Recognition of a Streptococcal DUF4085 Protein by a Minibinder

A phenylalanine on a β-strand marks the binding site of this target, a DUF4085 family protein from Streptococcus, or possibly one domain of it. Aliphatic, polar and charged residues surround the ring. The binder is a 92-residue miniprotein.

Target sequence: MKLDMETKNEEWVEIFKDMIPRDNYKIKVLLTNLADEQEIRLIGEKNRFKFSCFCYDEARFFSRELYLSAILDKEMFKKFEKDNFQNVIYEVKNSQLVRKLEYTSYYDPGTLHSQHYIIITQDSVVEILVSANSDLSISQY

Starting binder: DDDDDDDDDLLDDDEAEELRQRINDFLQEASDDDGFGYFYISLNDDFRIIAYDFGLPIATFQLNKNLTLELDVEIDSSGRVKFQLDDDLRAR

Modelled complex:
Amino acid sequence: MKLDMETKNEEWVEIFKDMIPRDNYKIKVLLTNLADEQEIRLIGEKNRFKFSCFCYDEARFFSRELYLSAILDKEMFKKFEKDNFQNVIYEVKNSQLVRKLEYTSYYDPGTLHSQHYIIITQDSVVEILVSANSDLSISQY
Amino acid sequence: DDDDDDDDDLLDDDEAEELRQRINDFLQEASDDDGFGYFYISLNDDFRIIAYDFGLPIATFQLNKNLTLELDVEIDSSGRVKFQLDDDLRAR
């Protein structure tokens, strides 16, 4: 059967659960085209954390309002709506974005293994595709 | 010496500031648009910012190789989120 619509088989998994205290985080993103550590900083009133990776394939930047109203699957939204996305970061399994990047970048099907992460704060959402064998880490700063 | 002839891959301070201002002007205008365009931006590994409306690319900005993109998100007085490149693009 051929189906041109995107199917909703993505699964979100909370990562770094309980490691990031509740706070009013702002996001500052430091990405470079140099061989250097890439950073996504969470800057809260009492807490400062950063996510780090070495290689990324793509990052996407949305307002929170747009993301929740137009991008996020409504079933996924209901699952996390009770806690208002208190966990800041999620990993996306079976990512449609990775599949789309694979297609548009002319990779052979099934060969792109980027890790898809979504960071949700009160103001904004950042998606980042971390290249295979480049892990996303967390530290307090 | 021939490596220095690739200066077009590197921006001087005035060129970098002009590029930053151009991108920020675009992002501000797009964020202020009252139409629903499903506007978002992406950055790919060629260090290129691509702006999308309804999933279609509407603008592309090539960043130079030696900049660090520092993106701030702010909420204005109307409650709209604005994306802005910070003028602290490098470690000071």

All structures and effects described here are computed rather than measured, and real binding may differ. Each trial makes substitutions in the template, the best design up to that point. Initially, binder I41, L71 and F83 rest against the phenylalanine, target F61, while the binder's fourth strand pairs with target V29 and L31.

Trial 1. The substitution I75V is predicted to enhance affinity. Binder position 75, on the fourth strand, lies against target D123 with either side chain, and elsewhere binder Y40 loses contact with target R60. Valine keeps the β-branching that suits a strand with one carbon fewer, but the contacts do not explain the gain. This variant becomes the template.

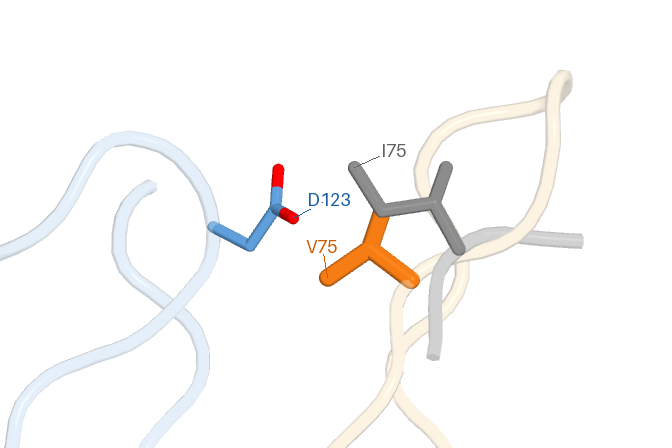
I75V beside target D123, with the old side chain gray, the new one orange and target residues blue. Throughout, dashed lines are the polar contacts of just the one model drawn; a bond that most other predictions lack is treated as absent in the text.

Trial 2. Under I41G and D45L, predicted affinity moves sharply downward. In the template, binder I41 on the first strand meets target F61 through both side-chain packing and a backbone hydrogen bond. Binder loop residue D45 bonds to the backbone of target D57, despite their like charges. The variant has no reliable binding mode. Glycine may cost more in packing and rigidity than leucine saves in repulsion, though the two effects cannot be separated. The template stays.

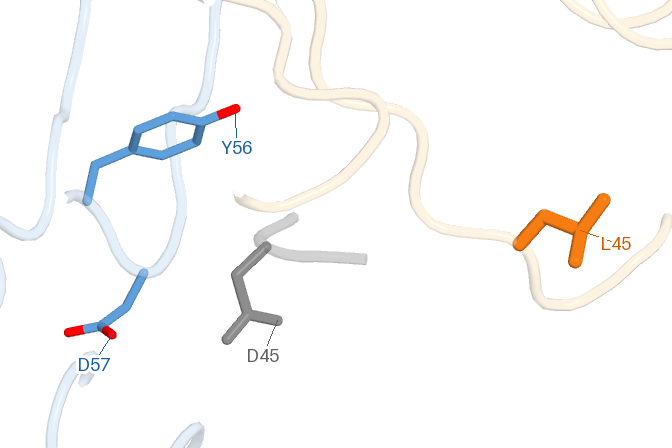
D45L near target Y56 and D57, with the designs superimposed.

Trial 3. With F47I and F83P introduced, modelled affinity falls steeply. Binder F47, on the second strand, ordinarily touches target N33, and binder F83, on the fifth, covers target F61 and F62. With both rings gone, no dependable complex emerges. Proline lacks an amide hydrogen and could disrupt its strand, but either substitution may be responsible. Neither is kept.

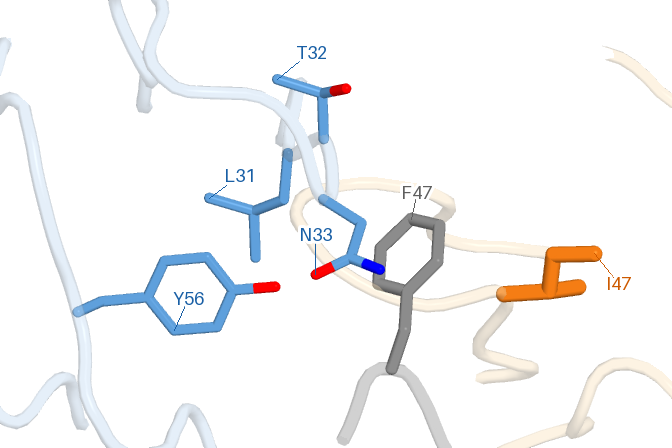
F47I near target L31, T32, N33 and Y56, with the designs superimposed.

Trial 4. Following E70R and R92A, the complex shows greatly impaired predicted binding. Binder E70, on the fourth strand, lies against target L30 and forms a salt bridge with target K28, whereas the terminal R92 has no lasting contact. The variant's placement is uncertain. Charge reversal beside the lysine is the likelier cause, although it is not tested alone. Both substitutions are dropped.

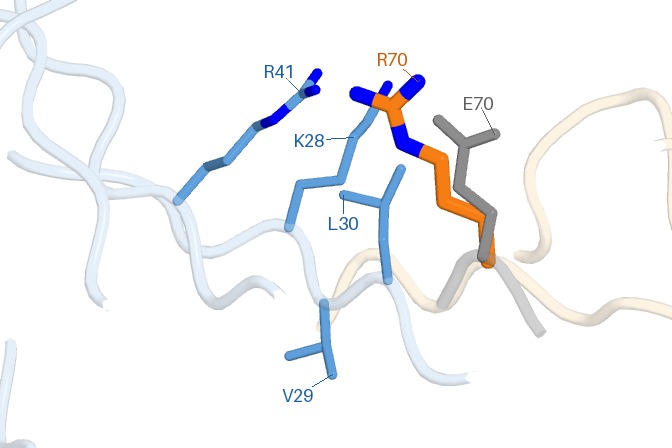
E70R near target K28, V29, L30 and R41, with the designs superimposed.

Trial 5. The pair Y40T and F47G is computed to be strongly affinity-reducing. Binder Y40 extends from the first strand to target F62 and L66, and binder F47 reaches target N33. Threonine and glycine offer much less surface, which may be why no convincing complex forms; the share of each is unknown. The template is unchanged.

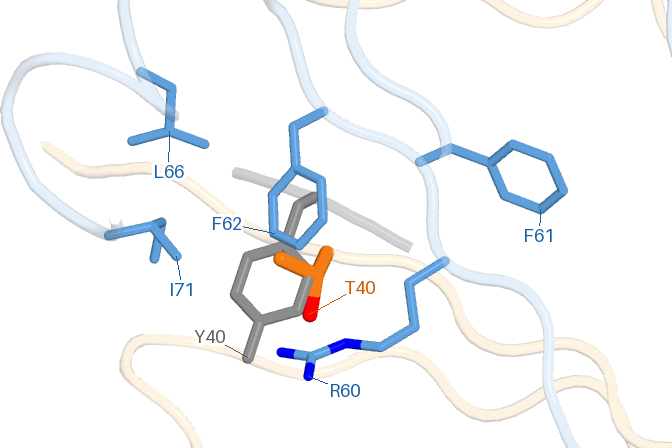
Y40T near target R60, F61, F62, L66 and I71.

Trial 6. Under I41F and F83L, expected affinity moves sharply upward. Binder F41 preserves the backbone hydrogen bond and packing that isoleucine makes with target F61. Binder L83 still touches F61 but gives up target F62. Elsewhere, binder Y40 regains target R60, binder K65 gains a backbone hydrogen bond to target N33, and binder L71 settles against target V29. Enlarging one hydrophobic side chain while trimming another plausibly improves the fit around F61, but the credit belongs to the pair. Both enter the template.

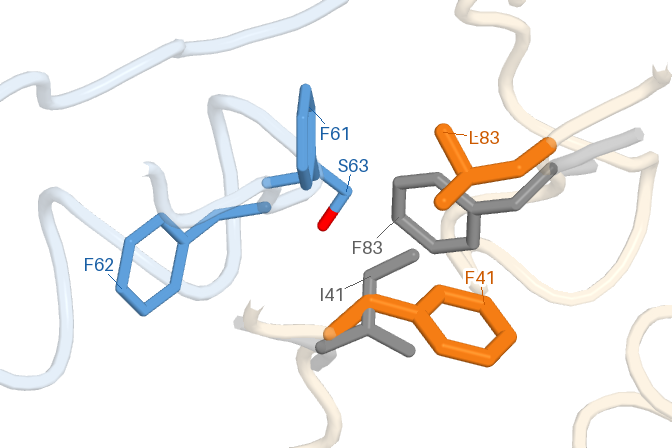
I41F and F83L beside target F61, F62 and S63.

Trial 7. With F39I introduced, predicted affinity drops far below the template's. Binder F39, on the first strand, only grazes target L66, yet the isoleucine variant cannot be placed reliably. So marginal a contact does not explain the loss; the ring may support the binder's own fold. F39 stays.

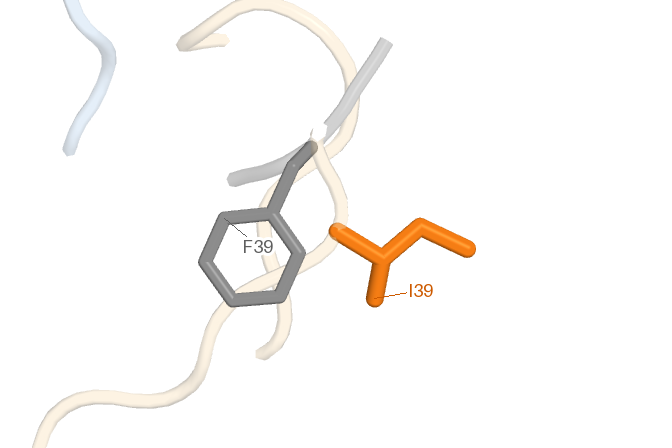
F39I, with the designs superimposed and no target residue close enough to draw.

Trial 8. Following L43R, modelled binding is impaired. Binder L43, on the first strand, rests on target L31 and shares a backbone hydrogen bond with target A59. Arginine merely brushes target D57. The binder shifts, parting its Y38 from target A70 and its Y40 from target F62, and breaking the backbone bond between its F41 and target F61. A long, charged side chain appears ill suited to this hydrophobic contact, so leucine is retained.

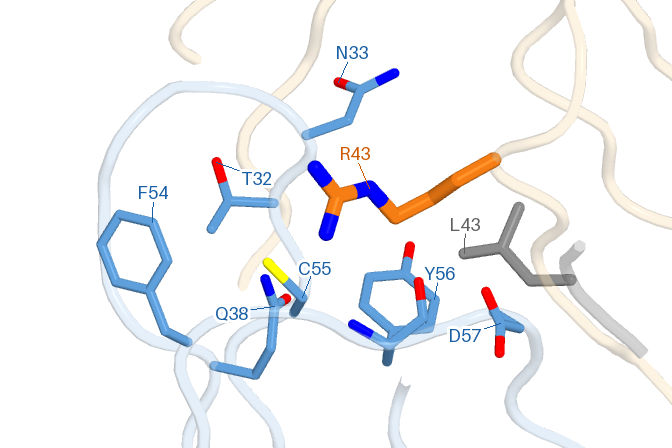
L43R near target T32, N33, Y56 and D57, with the designs superimposed.

Trial 9. The substitution G79N is predicted to reduce affinity severely. Binder G79, on the fifth strand, hydrogen-bonds through its backbone to target S63. With asparagine, no binding mode is well defined. The position may need the close approach or backbone angles that glycine permits, and G79 is kept.

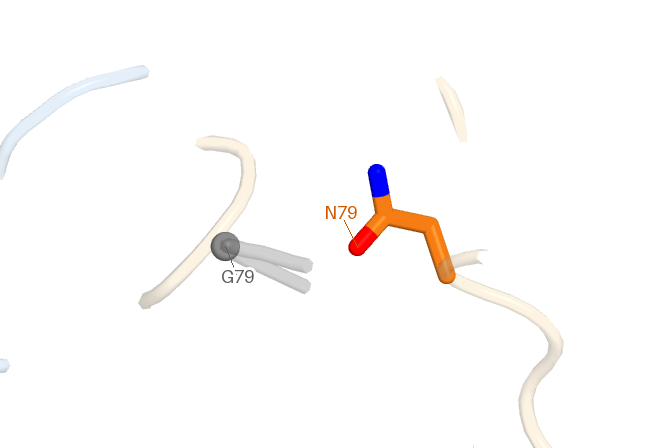
G79N, with the designs superimposed and no target residue near enough to show.

Trial 10. Under L43R and R90L, computed affinity falls a long way. Binder R43 leaves leucine's partners, target L31 and A59, to bond with the backbone of target T32 and lie against target N33 and Y56. Binder loop position 90 loses its faint contact with target L30. In the shifted complex, binder F36, F39 and Y40 find target L66, F61 and E58, respectively, but the three contacts broken in trial 8 are again missing. The new contacts apparently cannot replace the original strand pairing, and the template stands.

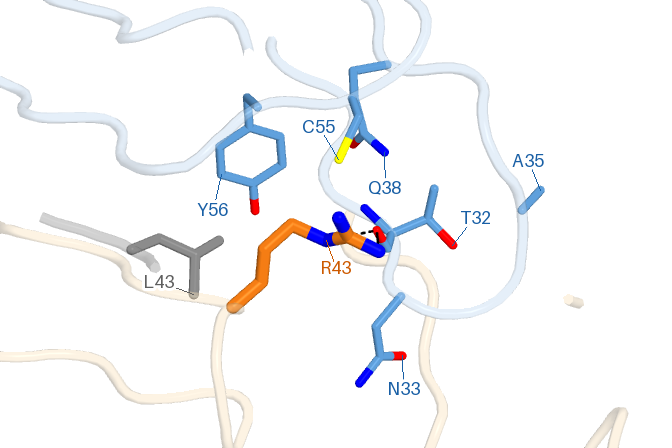
L43R near target T32, N33, C55 and Y56, with the designs superimposed.

Trial 11. With I49H introduced, expected affinity declines steeply. Binder I49, on the second strand, has no persistent target contact, so the interface does not explain why the variant lacks a credible complex. A polar ring may disturb packing within the binder. Isoleucine remains.

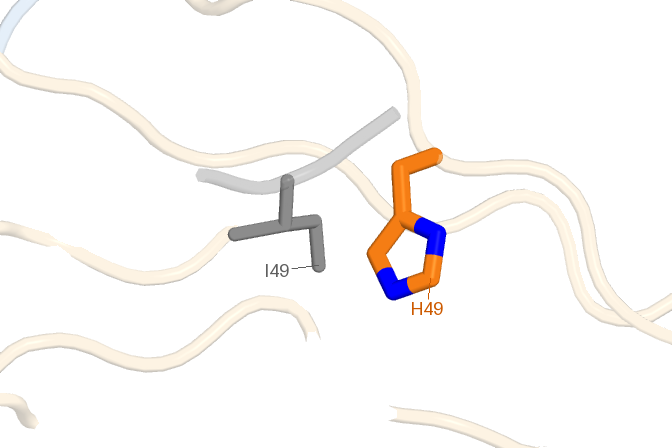
I49H, with the designs superimposed and no target residue within drawing range.

Trial 12. Following L83Y, predicted binding is much weaker. Binder L83 lies against target F61, whereas the tyrosine variant finds no reliable position. Earlier templates accommodate phenylalanine here, so an aromatic ring is not excluded in itself. The hydroxyl, or crowding now that binder position 41 is larger, may be the difficulty. L83 stays.

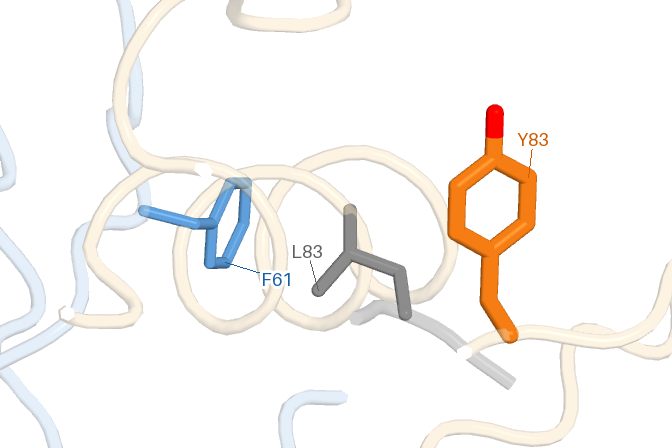
L83Y beside target F61, with the designs superimposed.

Trial 13. The substitution L69G is modelled as strongly affinity-reducing. Binder L69, on the fourth strand, shares a backbone hydrogen bond with target L31. Glycine could make the same bond, yet the complex becomes uncertain, suggesting that the leucine side chain helps hold the strand in shape. The substitution is discarded.

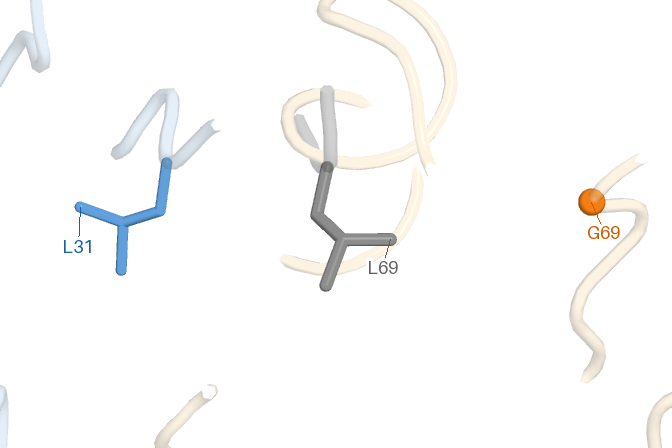
L69G beside target L31, with the designs superimposed.

Trial 14. Under F41Y, predicted affinity moves far downward. Binder F41 packs and hydrogen-bonds with target F61, but tyrosine only skims target D57 and E58. The displaced binder also loses the contacts of its Y38 with target L66 and A70, and of its Y40 with target R60. The added hydroxyl probably finds neither room nor a polar partner in the original arrangement. Phenylalanine is retained.

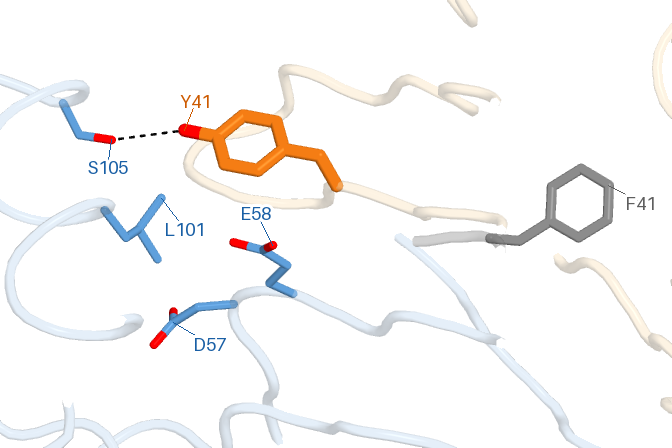
F41Y near target D57, E58, L101 and S105, with the designs superimposed.

Trial 15. With S42I and L43R introduced, computed affinity falls heavily. On the first strand, binder S42 contacts target E58, while isoleucine scarcely reaches target D57. Binder R43 gives up target L31 and A59 without finding a steady partner. The binder moves, and its E70 gains a salt bridge with target R41, but its Y38 and Y40 lose contacts with target L66, A70 and F62. Since L43R is already unfavorable alone, the role of S42I is uncertain. Neither is carried forward.

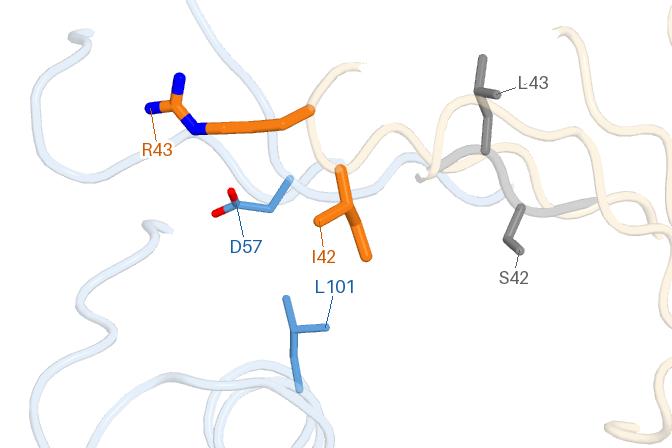
S42I and L43R near target D57 and L101, with the designs superimposed.

Trial 16. Following L67G and L71F, expected binding is greatly impaired. Binder loop residue L67 makes backbone hydrogen bonds to target T32 and N33. Binder L71, on the fourth strand, both pairs with and rests against target V29. The variant yields no trustworthy complex, perhaps because glycine loosens the loop, phenylalanine crowds the strand, or both. The template is kept.

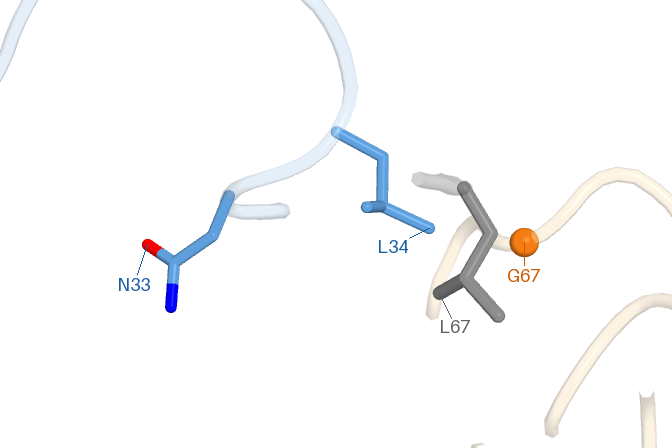
L67G beside target N33 and L34.

The best design overall comes from trial 6 and carries I41F, I75V and F83L. Its interface is modelled with confidence, and its predicted binding is far better than that of the starting binder.

Final binder: DDDDDDDDDLLDDDEAEELRQRINDFLQEASDDDGFGYFYFSLNDDFRIIAYDFGLPIATFQLNKNLTLELDVEVDSSGRVKLQLDDDLRAR

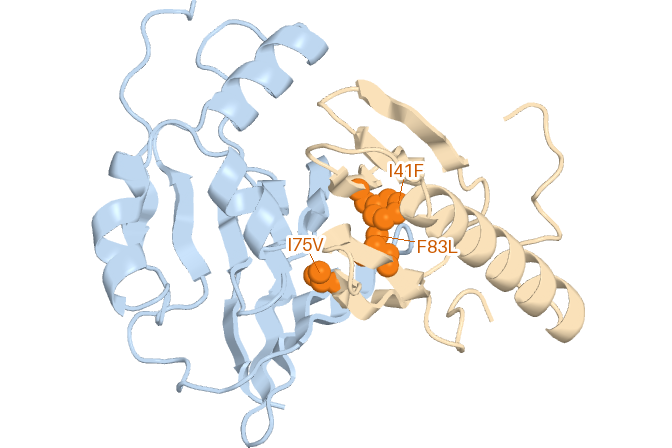
The final complex, with the target pale blue, the binder pale orange and side chains that differ from the start as orange spheres.

For this target, the predictions favor a binder that pairs with two stretches of backbone and packs nonpolar side chains around F61. Binder F41, L43 and D45 bond to target F61, A59 and D57, while binder L67, L69, L71 and V73 bond to target N33, L31, V29 and I27. Around target F61, the preferred combination is phenylalanine at binder position 41 and leucine at 83, supported by V73 and V81.

Elsewhere on the binder, the predictions favor leucine at 43 and 69, valine at 75 and glycine at 79. The best design also keeps aromatic rings at 38, 40 and 47 and acidic D72 and D86 beside target K28, although none of these is tested alone. The changes to avoid are tyrosine at 41 or 83, arginine at 43, glycine at 69 and asparagine at 79. Binder F39 and I49 are also best preserved, even though they make little or no contact with the target.